Binder variants against an HNH homing endonuclease

The target was an HNH homing endonuclease: MDKGYFEKYLRYEPETGLLIWKVTLCSTAIAGNVAGTRSKKGYIQVQINKKRYYAHNIAWIISGGEIPSGYEVDHIDLDKANNKLENLRLSTKSQNQSNRGRQKNNKTGVKGVSICPQTGLYKARVMLHKKEYFCGRFKTLEEAKEAVIRKRTELHGKFARHN

The starting binder was: SEIEFALFAQNELMLAFRRYMAANSRFEKSGTEADRARARDKLRRYVDALKDILALARAQGDRSGFVQRLRARYRKFARLYRSQ

In silico complex, binder last:
């Protein structure tokens, strides 16, 4: 899909990450309103003419980017709903798969952080070389996110030193 | 390599464009000459980045559609810069 197609329906606010409808298409797509809904996996998706698109791809393309075969747009802070332009980068699919880890039960939209339904605490874990490292349980999403980042840095430094 | 160049070029151009858009948005809100000057400087840097990436792509034997679209974008923003 190209830039002109998306710009017909949407404008992009790079500093907020929001896509805004320029035209009214239906009751859920009204001009001036924020476009998109969060998917089960935490991404924002926008439906245009019965086809769904990832909002981060729309944001990238509207901003003049291209997504060649073998590449995809990735979220730098691992927050799949944060589509601010500063949080988007182009990565190889191999690179993205390595960085994504398991997303199967990630209800928070943050890689490696899930919420325990019994306690309401955020559980943080890191996957490296097919091994899972538990980082703790935290009262807030921000604490859990910081713990994941700290643990990944520790583990990467440890393995780089041994090489 | 071609993979490393494409990744470098796209990410570098987006960084420069993001900085221009942020400065331009600030100027649109404030109207001050200081913010206008900053936005103009960021636009110049974006135009320079487009020019540099275009030159690198051409040096690598560039006949792809990407280079053509890059050239068109360079011309558009270079004209915008000169009009200010």
């Amino acid at each position: 899909m190209d830039k002109g197609y998306f710009e017909k329906y949407l404008r992009y606010e790079p500093e907020t990450g929001l896509l805004i409808w320029k035209v009214t298409l239906c009751s859920t797509a009204i001009a001036g309103n924020v476009a998109g809904t969060r998917s089960k996996k935490g991404y924002i998706q926008v439906q245009i003419n019965k086809k769904r698109y990832y909002a981060h791809n729309i944001a990238w393309i509207i901003s003049g980017g291209e997504i060649p075969s073998g590449y995809e747009v990735d979220h730098i802070d691992l927050d799949k709903a944060n589509n601010k332009l500063e949080n988007l980068r182009l990565s190889t699919k191999s690179q993205n798969q390595s960085n994504r880890g398991r997303q199967k039960n990630n209800k928070t939209g943050v890689k490696g952080v899930s919420i325990c339904p019994q306690t309401g605490l955020y559980k943080a874990r890191v996957m490296l070389h097919k091994k899972e490292y538990f980082c703790g349980r935290f009262k807030t999403l921000e604490e859990a996110k910081e713990a994941v980042i700290r643990k990944r840095t520790e583990l990467h430094g440890k393995f780089a030193r041994h090489n | 390599s071609e993979i490393e160049f494409a990744l470098f070029a796209q990410n570098e151009l987006m960084l420069a464009f993001r900085r221009y858009m942020a400065a331009n948005s600030r100027f649109e809100k404030s109207g001050t000459e200081a913010d206008r000057a900053r936005a103009r400087d960021k636009l110049r840097r974006y135009v320079d980045a487009l020019k540099d990436i275009l030159a690198l792509a051409r040096a690598q034997g560039d006949r792809s559609g990407f280079v053509q679209r890059l050239r068109a974008r360079y011309r558009k923003f270079a004209r915008l810069y000169r009009s200010q």

All structures and binding outcomes described here were predicted by computation, and none was measured.

Grafting N11D and R69P onto the starting binder, the first reference, greatly loosened its predicted grip. In binder helix 1, N11 had rested on target L90 and hydrogen-bonded to its backbone, while R69 in helix 3 had formed a salt bridge with target E66. The candidate had no reliable placement. Aspartate lacks asparagine's side-chain hydrogen-bond donor, and proline removes the charge and can distort a helix, so either edit could have been responsible.

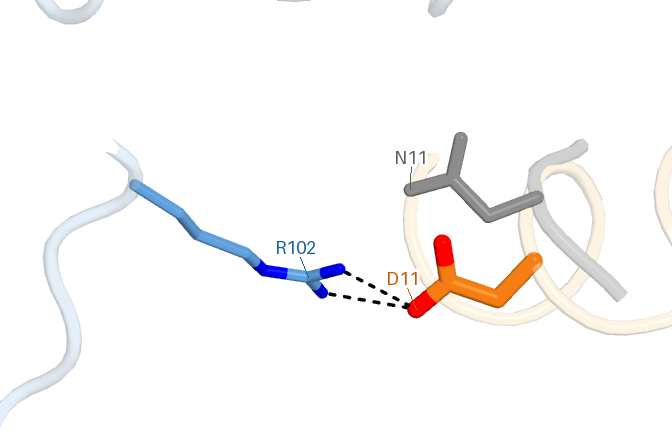
N11D is shown with target R102, the old side chain gray, the new one orange and the target blue. Only one of the repeated predictions is pictured each time, with dashes for its possible hydrogen bonds; the description keeps to bonds found in a majority of the models.

For M14G, the predicted consequence was much weaker binding. The methionine had lain against target W60, S63 and L85, and without it no convincing complex emerged. Glycine probably left this largely nonpolar patch uncovered, and may also have destabilized helix 1.

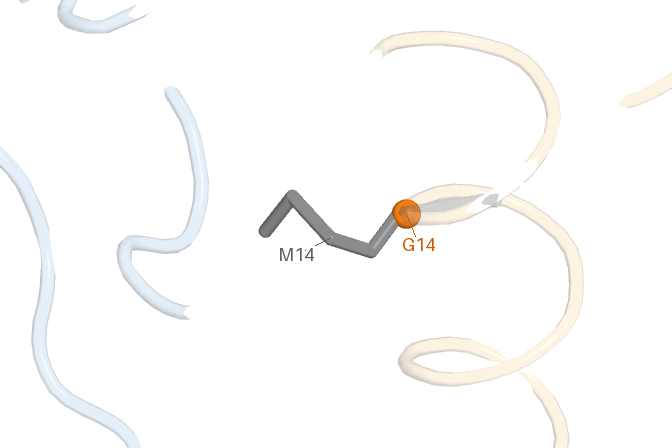
M14G is shown with the old binder overlaid on the new pose and no target residue near enough to draw.

F17L was also expected to weaken binding severely. In helix 1, F17 had packed against target S63, but the leucine candidate could not be positioned with confidence. Since leucine is also hydrophobic, the ring's size or flatness may have mattered, although so modest a contact did not fully explain the loss.

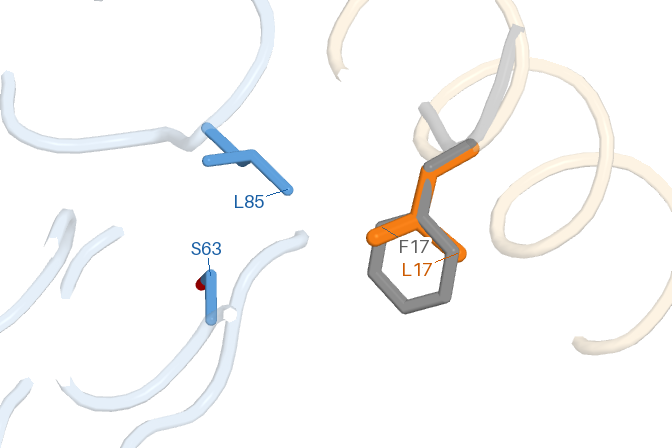
F17L is shown with target S63 and L85.

In this binder, F66A hardly altered predicted binding, and the reference stood. The ring in helix 3 had only grazed target E66, and after a shift in pose the alanine packed against that same residue. The aromatic bulk appeared dispensable.

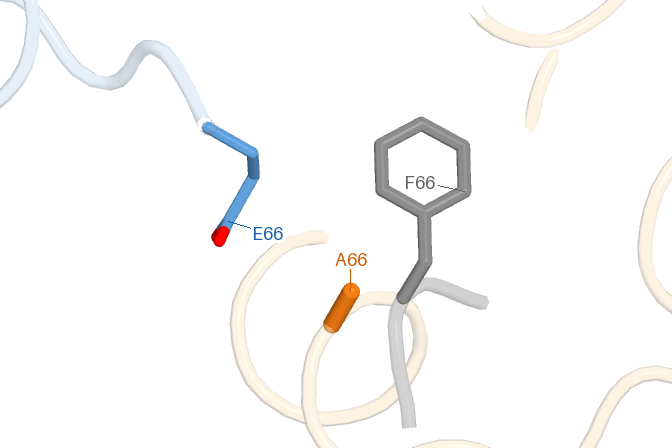
F66A is shown with target E66.

Adding L7K and R73V to the reference sharply loosened its modelled hold. L7 in helix 1 had packed against target Y71, L90 and S91. R73 in helix 3 had hydrogen-bonded to the backbone of target S63, though close to the like charge of target K3. The candidate's placement was uncertain. A charge on a nonpolar patch, the loss of the hydrogen bond, or both may have outweighed any relief from repulsion.

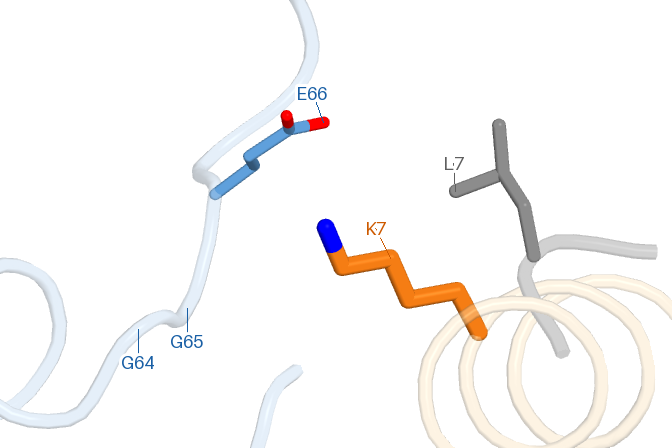
L7K is shown with target G64, G65 and E66.

With N11Q and M14H together, computed binding worsened greatly. No dependable arrangement replaced the contacts of binder N11 with target L90 and of binder M14 with target W60, S63 and L85. Glutamine's longer reach may have misplaced the amide, and histidine is more polar and less pliable than methionine, but their effects could not be separated.

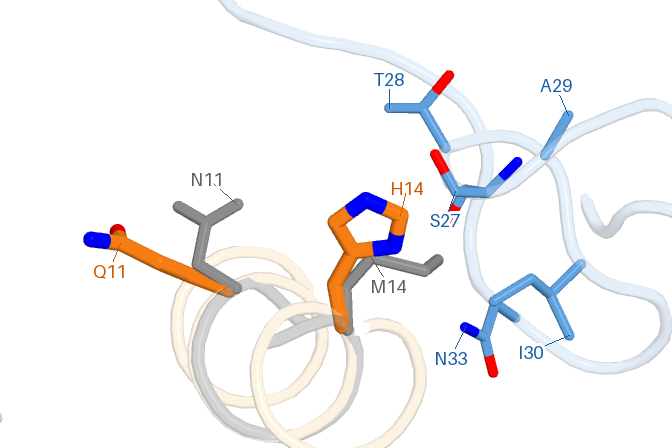
M14H and N11Q are shown with target S27, T28, A29, I30 and N33.

F66D was expected to weaken binding greatly. Where phenylalanine had brushed target E66, aspartate left the binding mode unresolved. Because alanine had been tolerated, repulsion between the new carboxylate and target E66 was a likelier cause than loss of the ring.

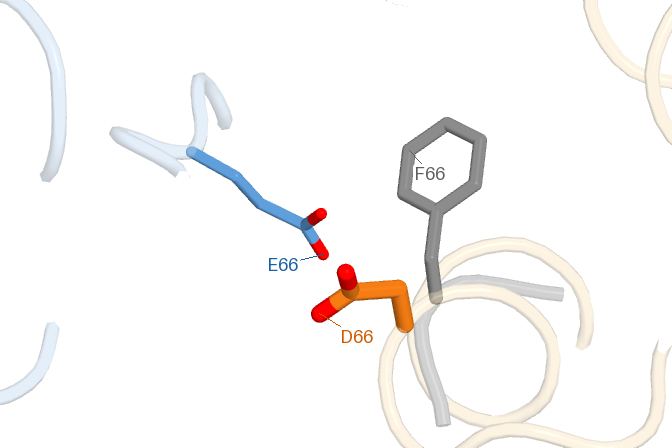
F66D is shown with target E66.

In the starting binder, R18G greatly boosted predicted binding, and this candidate became the reference. The arginine in helix 1 had packed against target L85 and E86 and formed a salt bridge with the latter, whereas glycine scarcely reached L85. The binder shifted, however, bringing its Q10 against target W60, its N11 against target R89 and its L15 against target E86. The long side chain had plausibly obstructed a better fit that was worth more than its salt bridge.

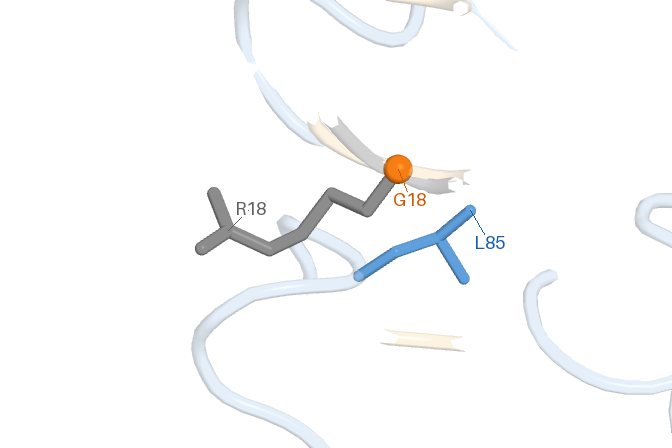
R18G is shown with target L85.

Grafting F66M onto the new reference left its predicted grip about the same, and the edit was not kept. Methionine made no lasting contact where phenylalanine had skimmed target E66. As the pose moved, binder M14 reached target G65, and binder R26 packed against target E15 while nearing the like charge of target K84. Binder I3 left target Y71, and binder R69 and R73 lost their salt bridge and hydrogen bond, respectively. The changes apparently balanced.

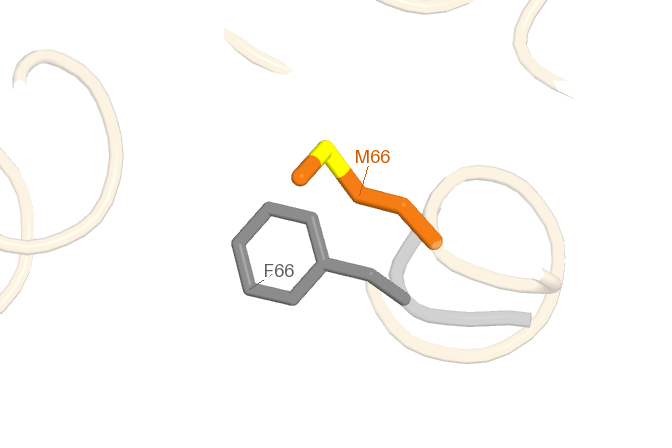
F66M is shown with no target residue close enough to draw.

The modelled consequence of L7N with G18M was far poorer binding. Binder L7 had covered target Y71 and L90, and binder G18 had lain just within reach of target L85, but the candidate found no trustworthy pose. Asparagine may have been too polar for the first site, or methionine too bulky for the second.

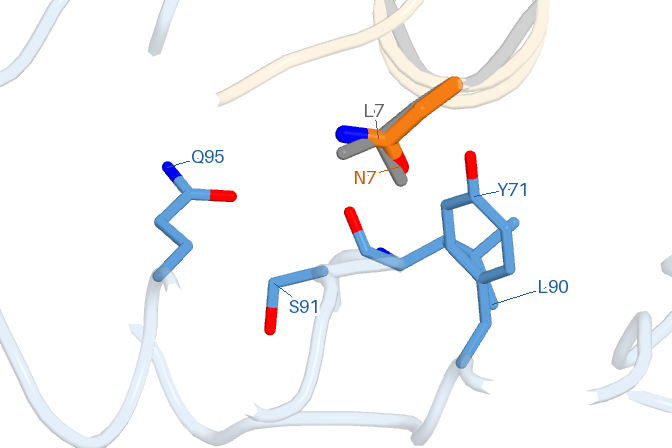
L7N is shown with target Y71, L90, S91 and Q95.

I3M and N11Y, both in helix 1, were expected to weaken binding by a wide margin. The methionine kept isoleucine's contact with target Y71 and added P68. The tyrosine made no steady contact, giving up asparagine's packing against target R89 and L90 and its hydrogen bond to the L90 backbone. The shifted binder gained contacts with target S63, G65 and E66, but its Q10 left target L90 and its S25 left target E15. These changes pointed toward N11Y as the cause, although it was never tested alone.

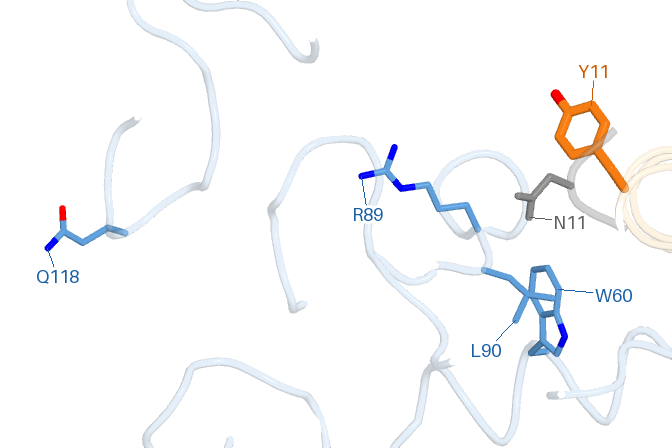
N11Y is shown with target W60, R89, L90 and Q118.

In the same reference, G18F with R19W reduced predicted binding. Phenylalanine spread over target P14, E15, L85 and E86, well beyond glycine's reach, while tryptophan lost arginine's faint contact with E86. In the altered pose, binder R69 packed against target E66, but binder L15 left target E86, and target E15 lost its packing with binder S25 and its salt bridge with binder K29. Bulk at position 18 may again have displaced helix 1, though R19W could have contributed.

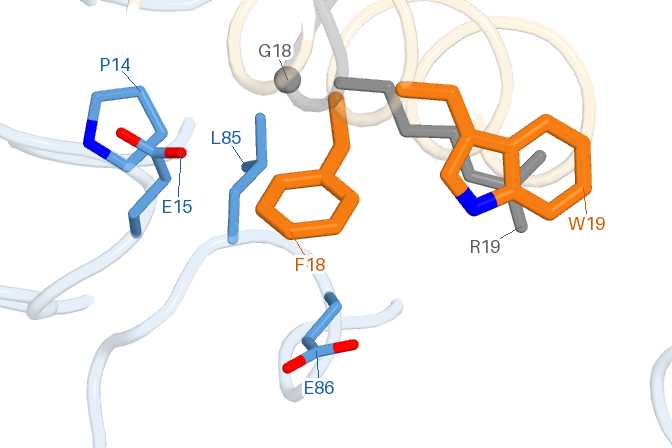
G18F and R19W are shown with target P14, E15, L85 and E86.

Introducing L7V tightened the predicted grip, and the edit joined R18G in the reference. Leucine had packed against target Y71 and L90, and valine kept both and reached P68 as the pose adjusted. A shorter side chain that remained nonpolar probably let this end of the helix nestle into the patch.

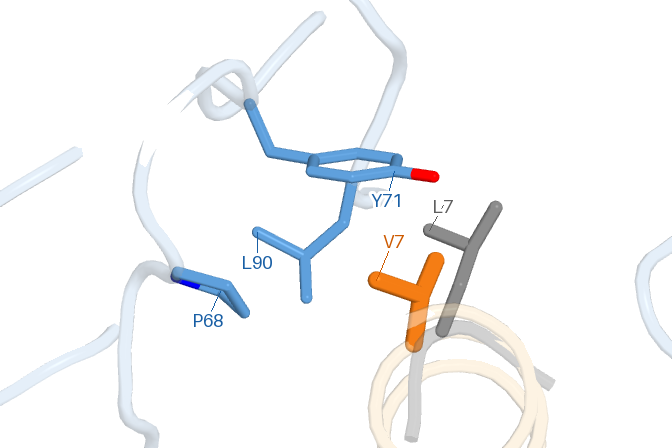
L7V is shown with target P68, Y71 and L90.

With R26K and R69K, computed binding held roughly steady, and the reference was retained. In helix 1, R26 had packed against target E15 and formed a salt bridge with it, whereas K26 made a backbone hydrogen bond to that residue. Binder K69 preserved the salt bridge with target E66, and binder Q10 gained a hydrogen bond to target W60. Lysine, carrying the same charge, seemed an adequate substitute.

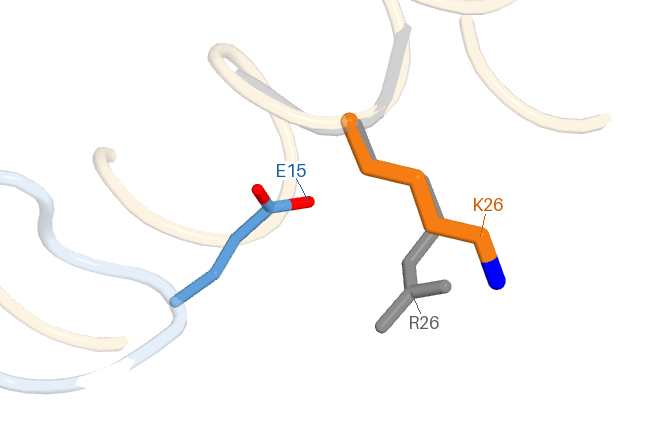
R26K is shown with target E15.

F8W was expected to leave binding much as it was, and was not carried forward. Although the pose moved, neither ring at this helix 1 position engaged the target consistently, which may explain why the larger one brought no benefit.

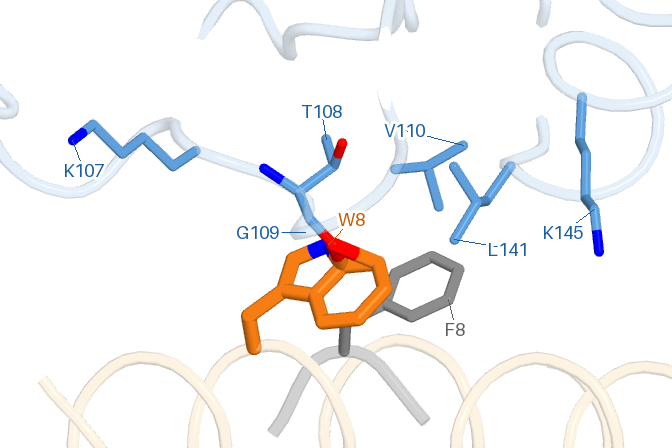
F8W is shown with target K107, T108, G109, V110, L141 and K145.

In the binder carrying L7V and R18G, the pair L15P and A16L boosted predicted binding and gave a new reference. Proline packed against target E86 as leucine had, and position 16 made no steady contact before or after. The gains lay elsewhere in a shifted pose: binder Q10 hydrogen-bonded to target W60, binder R19 formed a salt bridge with target E86, and binder M21 met target Y12. Proline may have bent helix 1 favorably, or the new leucine may have altered packing within the binder, but neither could be credited alone.

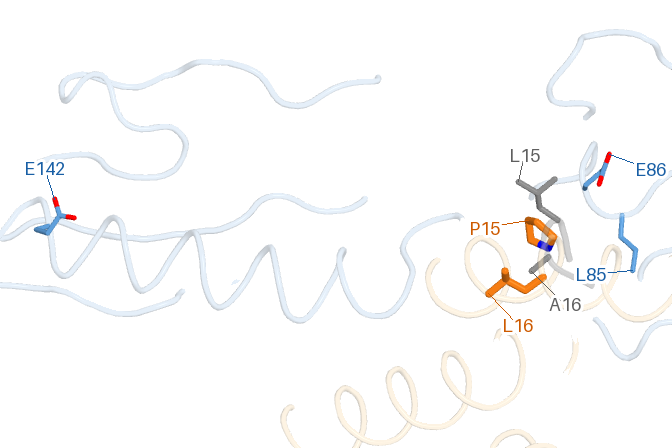
L15P and A16L are shown with target L85, E86 and E142.

That candidate, carrying L7V, L15P, A16L and R18G, was the best overall, with a confidently modelled interface and far better predicted binding than the start. Its sequence was: SEIEFAVFAQNELMPLFGRYMAANSRFEKSGTEADRARARDKLRRYVDALKDILALARAQGDRSGFVQRLRARYRKFARLYRSQ

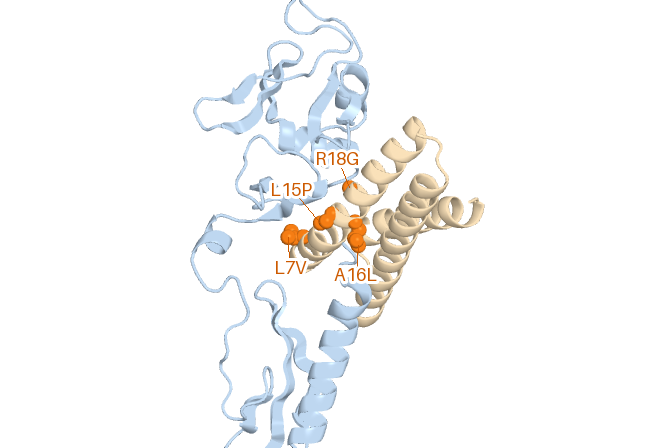
The final complex is shown with the target pale blue, the binder pale orange and the side chains that differ from the start as orange spheres.

The predictions favored a binder that laid helix 1 closely along the target's nonpolar patches. Binder I3 and a compact, hydrophobic V7 covered target P68 and Y71, with V7 also on L90. Methionine at binder position 14 covered target W60 and L85, and phenylalanine at 17 met target S63. Glycine was preferred at 18, apparently because it made room, and P15 with L16 was favored as a pair. In the final model, binder M21 also rested on target Y12, P14 and L85, and binder F8 on target L128, H129 and F159.

The favored polar contacts were amides within this stretch and positive charges around it. Binder Q10 hydrogen-bonded to target W60 and the E66 backbone, and binder N11 to the target L90 backbone. Target E86 paired with binder R19, target E15 with binder R26 and K29, and target E66 with binder R69. The clearest things to avoid were glycine at binder position 14, leucine at 17 and aspartate at the otherwise tolerant 66. Paired edits also argued, less directly, against polar or charged residues at 7, replacement of N11, bulk at 18, proline at 69 and valine at 73.